# Reading a nanobody interface on an ester cyclase

A valine lies exposed on a helix of this Chloroflexota ester cyclase, a small hydrophobic spot in a surface rich in glutamate and aspartate. That surface is the target site, and the binder is a nanobody of 121 residues. Every structure and binding outcome here comes from computation, not from experiment.

Target sequence: MSNSTNKDVIKRFVTEVWNENKADVLDEILDPAYYDYSSEPRNREGLEHLLVIVNEAFPDHKTIIEEIVDEGDTVAVCETFCGTHSGPFRGIPASGKKFEVGRYRFFKVVNGKIVSHRGLLDLPALLRQIGADK

Starting nanobody: EVQLVESGGGVVQPGGSLRLSCAASGFTLSGYRAYWYRQAAGIERELIARITKKGNTLYVDSVKGRFTISRDNSENTMYLQMNSLRAEDTGLYYCAALGYSSSSGRGRAYWGQGTLVTVSS

Structure prediction before any mutation:
Amino acid sequence: MSNSTNKDVIKRFVTEVWNENKADVLDEILDPAYYDYSSEPRNREGLEHLLVIVNEAFPDHKTIIEEIVDEGDTVAVCETFCGTHSGPFRGIPASGKKFEVGRYRFFKVVNGKIVSHRGLLDLPALLRQIGADK
Amino acid sequence: EVQLVESGGGVVQPGGSLRLSCAASGFTLSGYRAYWYRQAAGIERELIARITKKGNTLYVDSVKGRFTISRDNSENTMYLQMNSLRAEDTGLYYCAALGYSSSSGRGRAYWGQGTLVTVSS
Repeated sequence: MSNSTNKDVIKRFVTEVWNENKADVLDEILDPAYYDYSSEPRNREGLEHLLVIVNEAFPDHKTIIEEIVDEGDTVAVCETFCGTHSGPFRGIPASGKKFEVGRYRFFKVVNGKIVSHRGLLDLPALLRQIGADK
Repeated sequence: EVQLVESGGGVVQPGGSLRLSCAASGFTLSGYRAYWYRQAAGIERELIARITKKGNTLYVDSVKGRFTISRDNSENTMYLQMNSLRAEDTGLYYCAALGYSSSSGRGRAYWGQGTLVTVSS
């Protein structure tokens, strides 16, 4: 028997879904009405699309949790997102350059399921590090 | 060598049907999450359907009820049955497979080259 905390659900999301590309874990940890303020479309389809995009562009990507806190249903995460630009990204051909940027996310977790996500990636820093800033 | 090859695209009238195929070689497709994408001119690729390793399907709203994704494990092939086609379904259709290599510690996204579907009167 295990007891899950809201933080444990988010740690599984980062580790198993993102770092280990075990997208089937989403069936266990996403609420059926999951809403994603930061994807297009703003639902599970958008999240699955982002997984495909990230794995194409940055196959060695890793997310490191730097800080994680919770209060009530909210979990807030400060992350380092890193990888190598080994495939096309937003129309930009692979540069071969490594990057390391911040990502900041808020989740709502209810009854052991992620109900919503809102996040911000330091995309300007990522584009700068891969040589694609304007 | 790992490959995904789409086929079955063509020209069809509105209301018509097409069946797309995505044949995999060099890996077992049923061990991967598999996706259909489409790309209209001047627009980024959009996810339209996917099938999980366990066979669970997902569709975006614009194709629900008209398109059906399926997989034939004996042929190592995924399909997209497209019915009631509309002009806005015109585009280049890609298949993709998402996996992870624990030995290399790397995610893998394999893409086909695409097959063109044109819906015109």

Numbering runs sequentially along each chain, with no antibody scheme, so the target's valine is V52. Substitutions are always in the binder, and each round is compared with the baseline, the best design so far.

## The CDRs against the target's helices

Round 1. Binder R33, in CDR1, rests on target A23 and forms salt bridges with D24 and E48, close to the target's positive R44. How does R33K affect the thermodynamic favourability of binding?

Prediction: It drops sharply, and no reliable bound arrangement emerges. Lysine keeps the charge, so a positive charge alone seems insufficient here.

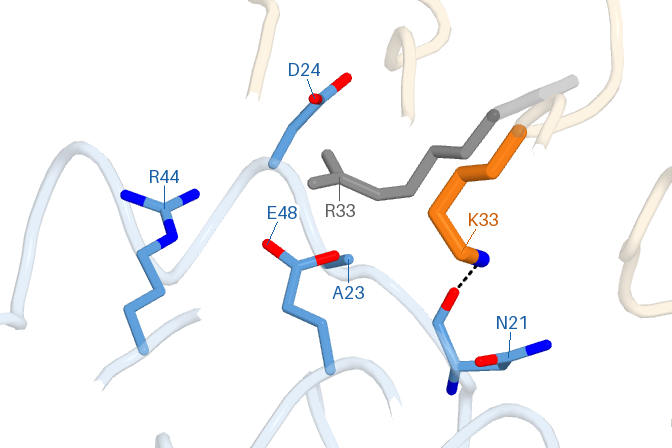
R33K, with the old side chain in gray, the new one in orange, and target N21, A23, D24, R44 and E48 in blue. Dashes in these pictures mark polar contacts in a single prediction; some don't hold up in repeat predictions, and the text doesn't count them.

Round 2. Binder Y35, also in CDR1, lies against target V52. Suppose someone swaps in Y35R: is that an upgrade for binding?

Prediction: No, a severe downgrade, with no convincing placement of the binder. Despite the acids nearby, arginine is probably a poor replacement for an aromatic ring over valine.

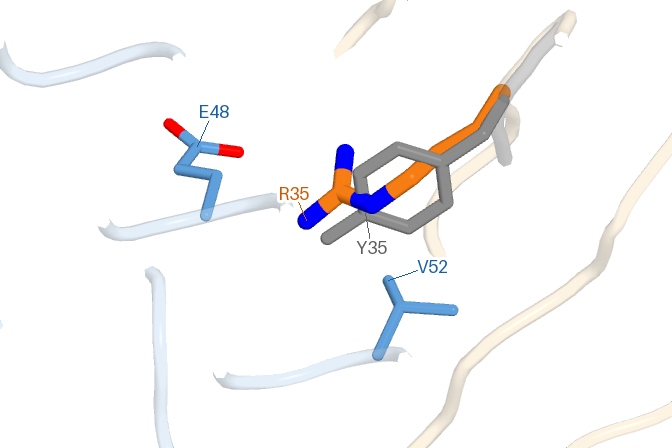
Y35R overlaid on the earlier design's pose, beside target E48 and V52.

Round 3. Y35V offers target V52 a small hydrophobic partner in place of the ring. Can you tell whether this damages the interface?

Prediction: Yes, binding likely suffers badly. The modelled complex becomes uncertain, perhaps because valine is too short to fill the tyrosine's space.

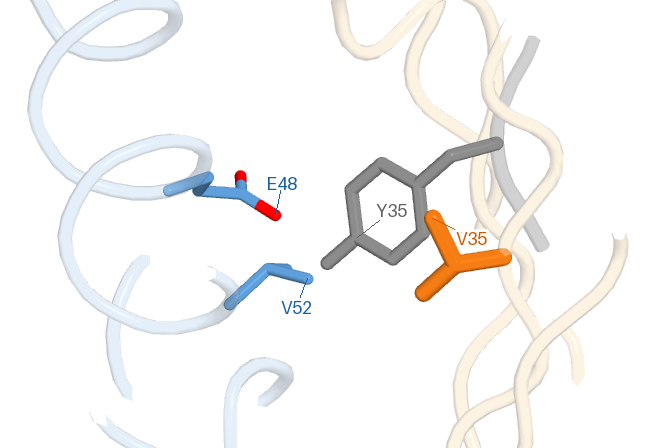
Y35V beside target E48 and V52.

Round 4. Binder A109, in CDR3, sits against target N55 and E56. Would the A109K variant be preferred over the baseline for engaging the target?

Prediction: No, the baseline is expected to bind far better. The variant has no dependable pose. Lysine could in principle pair with target E56, but its length may crowd this close contact.

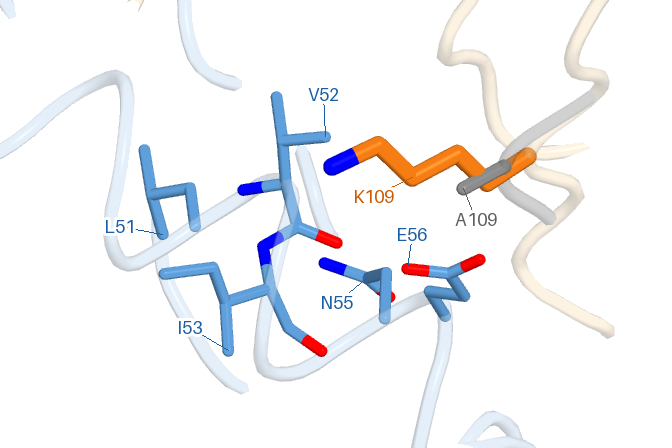
A109K overlaid on the earlier design's pose, near target V52, N55 and E56.

Round 5. Y35K replaces the ring on target V52 with a flexible, charged chain. How does this change binding?

Prediction: It erodes binding heavily. No trustworthy complex forms, which suggests that attraction to nearby glutamates cannot replace the ring's packing.

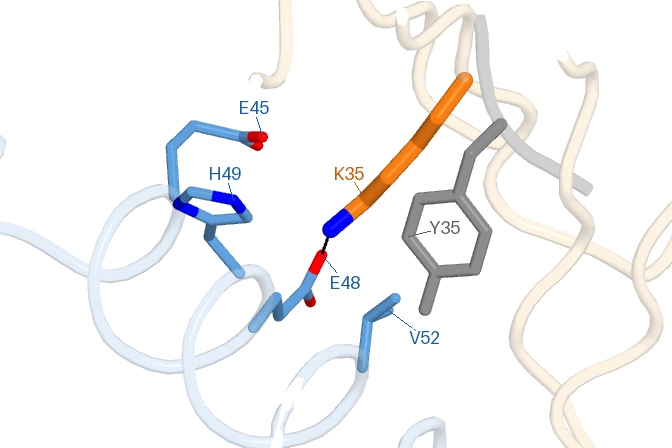
Y35K among target E45, E48, H49 and V52.

Round 6. Binder L98, in CDR3, nestles among target N21, V52 and N55. What does L98K do to the favourability of binding?

Prediction: It falls steeply, leaving the binder's position unresolved. A likely cost is burying a charge where leucine supplies nonpolar contact.

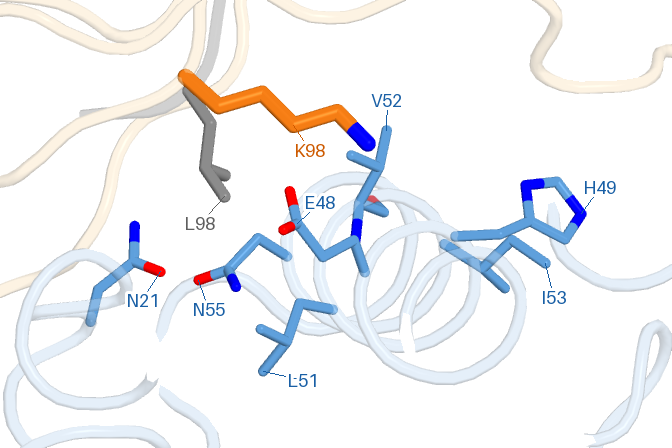
L98K overlaid on the earlier design's pose, near target N21, L51, V52 and N55.

Round 7. Suppose Y35H exchanges the tyrosine on target V52 for another aromatic residue. Would that be an upgrade?

Prediction: No, a large downgrade, again without a credible bound structure. Histidine is smaller and more polar, so having a ring is apparently not enough.

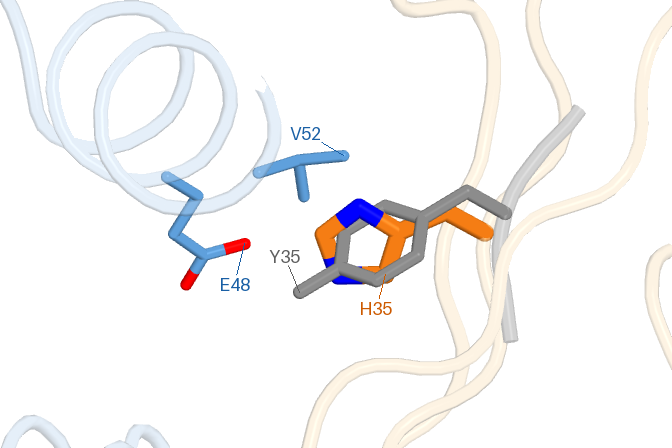
Y35H beside target E48 and V52.

## CDR2 and the acidic patch

Round 8. Binder R50 lies against target E48 and forms a salt bridge with it, while sitting near the like charge of target R44. Can you tell whether R50K damages the interface?

Prediction: Yes, binding likely suffers greatly, and the starting design remains the baseline. The variant cannot be placed reliably. Lysine's compact charge may suit this mixed-charge spot less well than arginine's broad head.

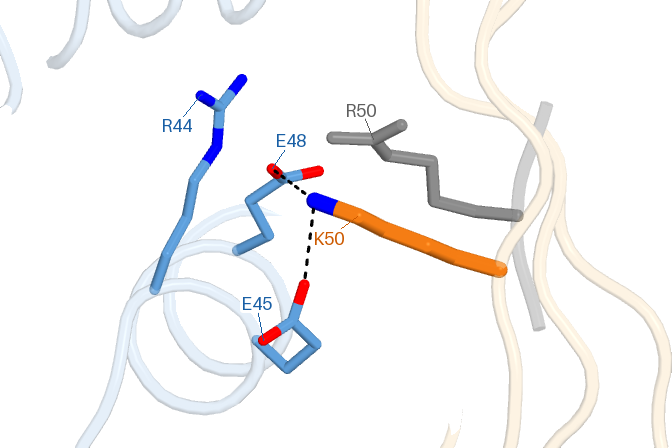
R50K beside target R44, E45 and E48.

Round 9. Binder T52 only grazes target D24, and T52S removes its methyl group. Would this variant be preferred over the baseline?

Prediction: Yes, it is modelled to bind far better, and T52S is carried forward. Serine still only grazes D24. Elsewhere, binder N56 gains a hydrogen bond to target D27, while binder Y37 and A109 lose their packing on target V52 and N55, respectively. The loop may settle differently, but the contacts do not clearly explain so large a gain.

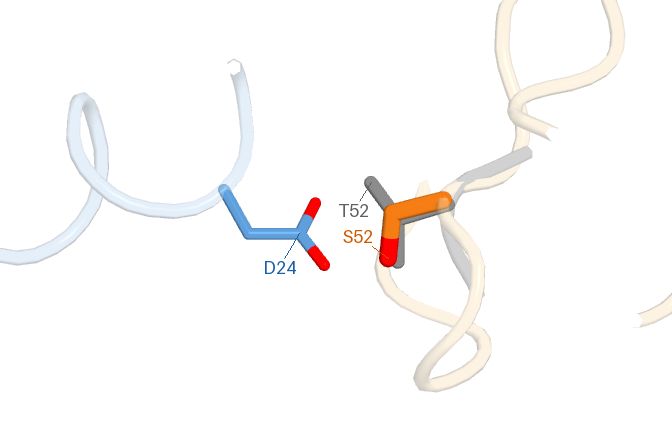
T52S beside target D24.

Round 10. R50H replaces the arginine that pairs with target E48 and neighbours target R44. Briefly, how does it change binding?

Prediction: It leaves binding about as is, so the baseline stands. Histidine touches target E48 and hydrogen-bonds to both E45 and E48, and binder Y35 and L47 also come against E48. These contacts plausibly offset the lost salt bridge.

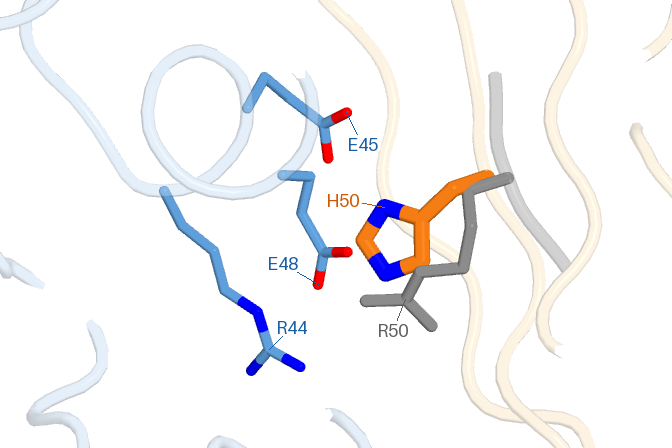
R50H beside target R44, E45 and E48.

Round 11. R50N puts a short, neutral amide in place of that same partner of target E48. How is the favourability of binding affected?

Prediction: It goes up, and R50N joins T52S in the baseline. Asparagine hardly reaches E48, but binder Y35 now packs there, binder Y37 returns to target V52, and binder R33 gains a salt bridge with target D27. Some contacts go, including the bond from binder N56 to D27. Relief from repulsion by target R44 may contribute, though histidine could offer that too and brings no gain.

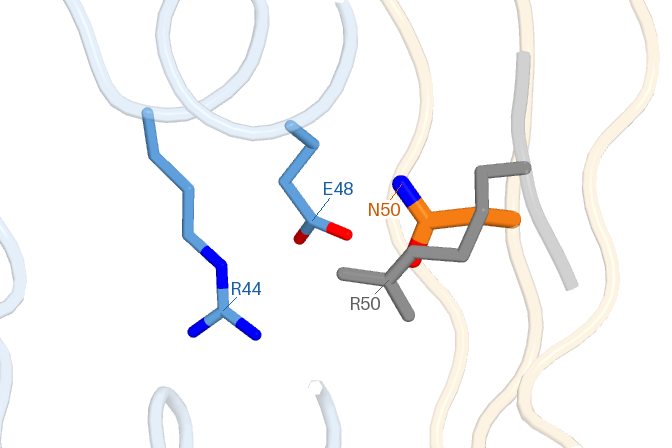
R50N beside target R44 and E48.

## CDR3 between helix and loops

Round 12. In this baseline, binder L98 touches target N21, L51 and V52. Suppose someone swaps in L98T: is that an upgrade?

Prediction: No, a major downgrade. Threonine keeps only the V52 contact. Binder G99 and G107 gain backbone hydrogen bonds to target N21 and P59, but these apparently cannot make up for leucine's nonpolar reach.

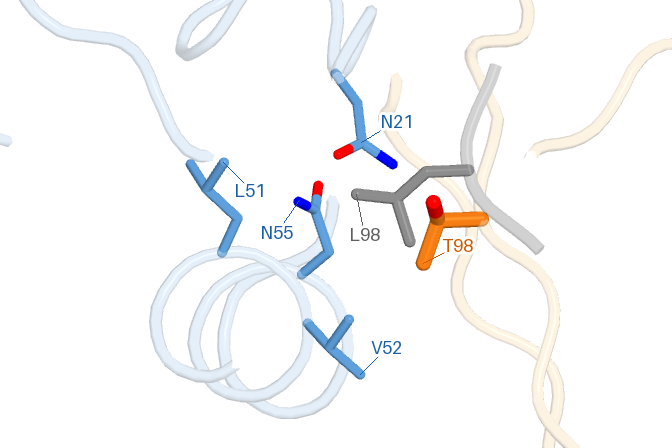
L98T among target N21, L51, V52 and N55.

Round 13. Binder G99 just brushes target E20 and N21. Can you tell whether adding a side chain through G99T damages the interface?

Prediction: No, binding likely holds, though with no clear gain the baseline keeps glycine. The threonine's backbone hydrogen-bonds to target N21, and binder L98 trades contact with target V52 for N55. Gains and losses seem to cancel.

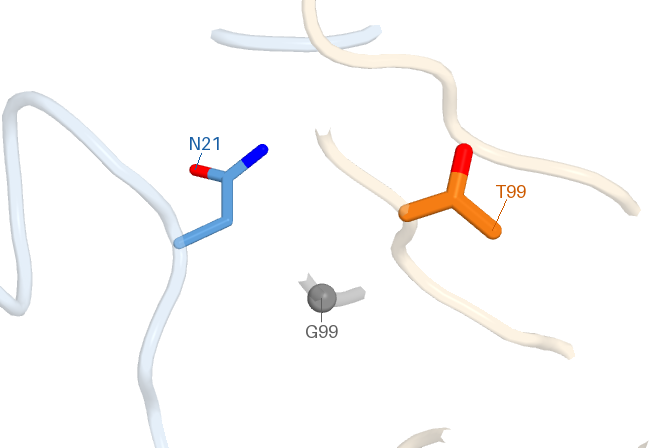
G99T beside target N21.

Round 14. Binder R106 donates a hydrogen bond to the backbone of target P59. Would R106G be preferred over the baseline?

Prediction: No, the baseline is computed to bind better. Glycine scarcely meets P59, and binder R108 loses its backbone hydrogen bond to target N21. Removing the side chain probably both releases an anchor and loosens the loop.

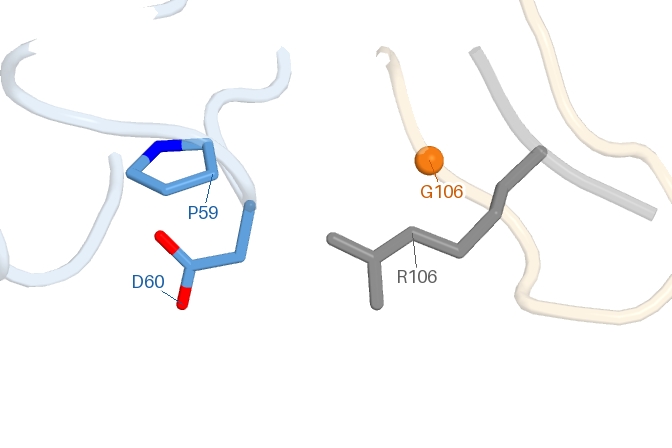
R106G beside target P59 and D60.

Round 15. L98V shortens the leucine that touches target N21, L51 and V52 while keeping it hydrophobic. What happens to binding?

Prediction: It erodes severely, so leucine stays. Valine contacts target V52 and N55 but misses N21 and L51. Together with the threonine and lysine results, this suggests that the position needs both length and nonpolar character.

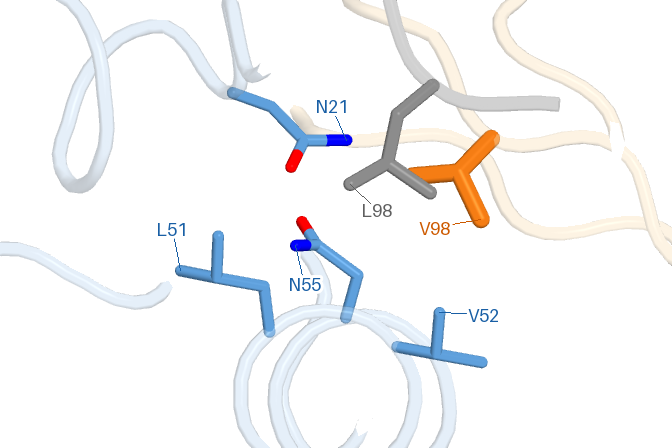
L98V among target N21, L51, V52 and N55.

## Across the helical face

Round 16. Binder R33 now rests on target A23 and pairs with D24, D27 and E48, still near target R44. How does R33T affect the favourability of binding?

Prediction: It is essentially unaffected, and the baseline keeps arginine. Threonine retains only the A23 contact, while binder K53 forms a salt bridge with target D24 and binder N56 bonds to target D27. Neighbours seem able to compensate, so the arginine's salt bridges are dispensable in this setting. The contacts leave unexplained why lysine fares so poorly in round 1, though that baseline is different.

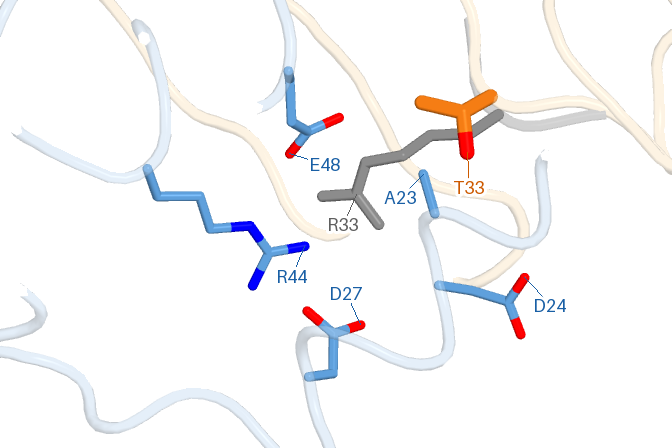
R33T among target A23, D24, D27, R44 and E48.

Round 17. Binder N50 makes only glancing contact with target E48, and binder A109 leans on target N55. Suppose someone swaps in N50R and A109V together: is that an upgrade?

Prediction: Yes, an upgrade, and both are carried forward. R50 regains its packing and salt bridge with target E48, again near R44, and V109 spans target N55 and E56. This design differs from the round 9 variant only by A109V and ranks above it, so the credit probably belongs to valine's fuller packing.

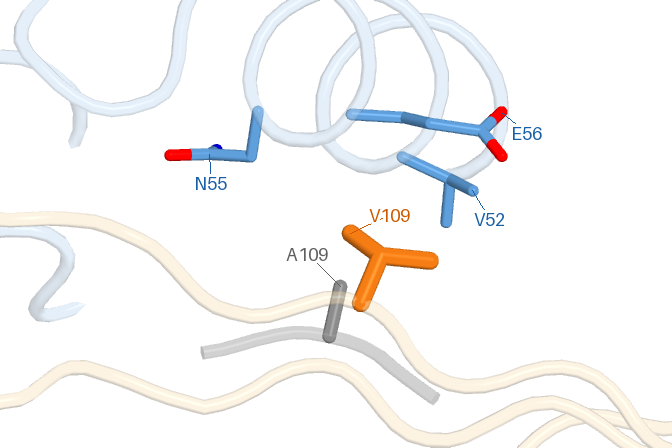
A109V near target V52, N55 and E56, with the earlier binder overlaid on the variant's pose.

Round 18. Binder Y35 now hydrogen-bonds to target E48 as well as covering V52. Can you tell whether Y35V damages the interface in this setting?

Prediction: Yes, binding likely suffers badly, and tyrosine is kept. Valine makes no consistent contact with the target. Binder Y37 and L98 move onto target V52, but binder R33 loses its salt bridge with target D24 and binder R50 its packing on target E48. Tyrosine seems to supply a reach that its neighbours cannot replace.

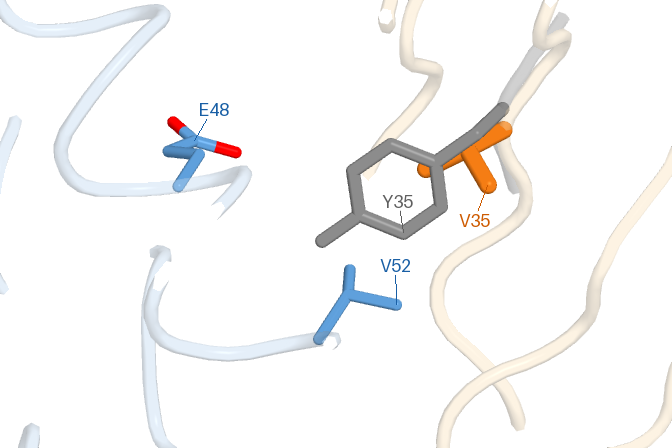
Y35V beside target E48 and V52.

## What this target wants from a binder

The best design overall comes from round 17. It differs from the start by T52S and A109V, has a confidently modelled interface, and is predicted to bind far better.

Final nanobody: EVQLVESGGGVVQPGGSLRLSCAASGFTLSGYRAYWYRQAAGIERELIARISKKGNTLYVDSVKGRFTISRDNSENTMYLQMNSLRAEDTGLYYCAALGYSSSSGRGRVYWGQGTLVTVSS

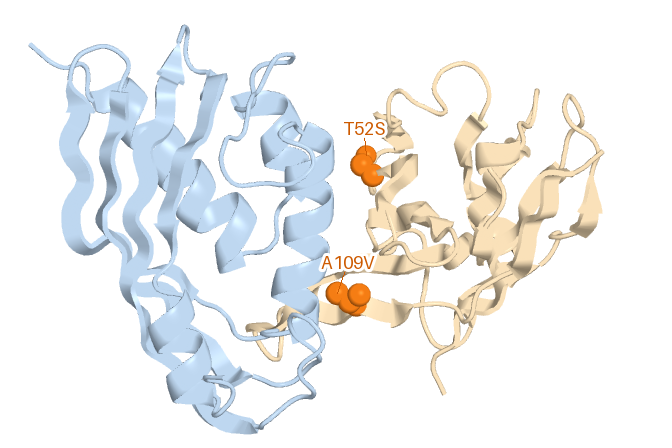
The whole final complex, with the target in pale blue, the binder in pale orange, and the changed binder side chains S52 and V109 as orange spheres.

The predictions favor close packing along the target helix that carries E48, L51, V52 and N55. Binder Y35 and L98 appear to carry this part of the interface. Position 35 wants tyrosine, whose ring covers target V52 while its hydroxyl reaches E48, and position 98 wants leucine's nonpolar length. Every smaller or positively charged replacement tried at either position does far worse. At binder position 109, a compact hydrophobic valine is favored against target N55 and E56.

Around that core, the predictions favor serine over threonine at binder position 52, and arginine over glycine at 106, beside the target's P59 loop. Binder positions 33 and 50 allow more choice. Arginines there pair with the target's acids, but threonine at 33 and histidine or asparagine at 50 also serve in the settings tried.

The thing to avoid is choosing a side chain by charge alone. Acidic as this site is, lysine at binder position 33, 35, 50, 98 or 109 is predicted to weaken binding greatly.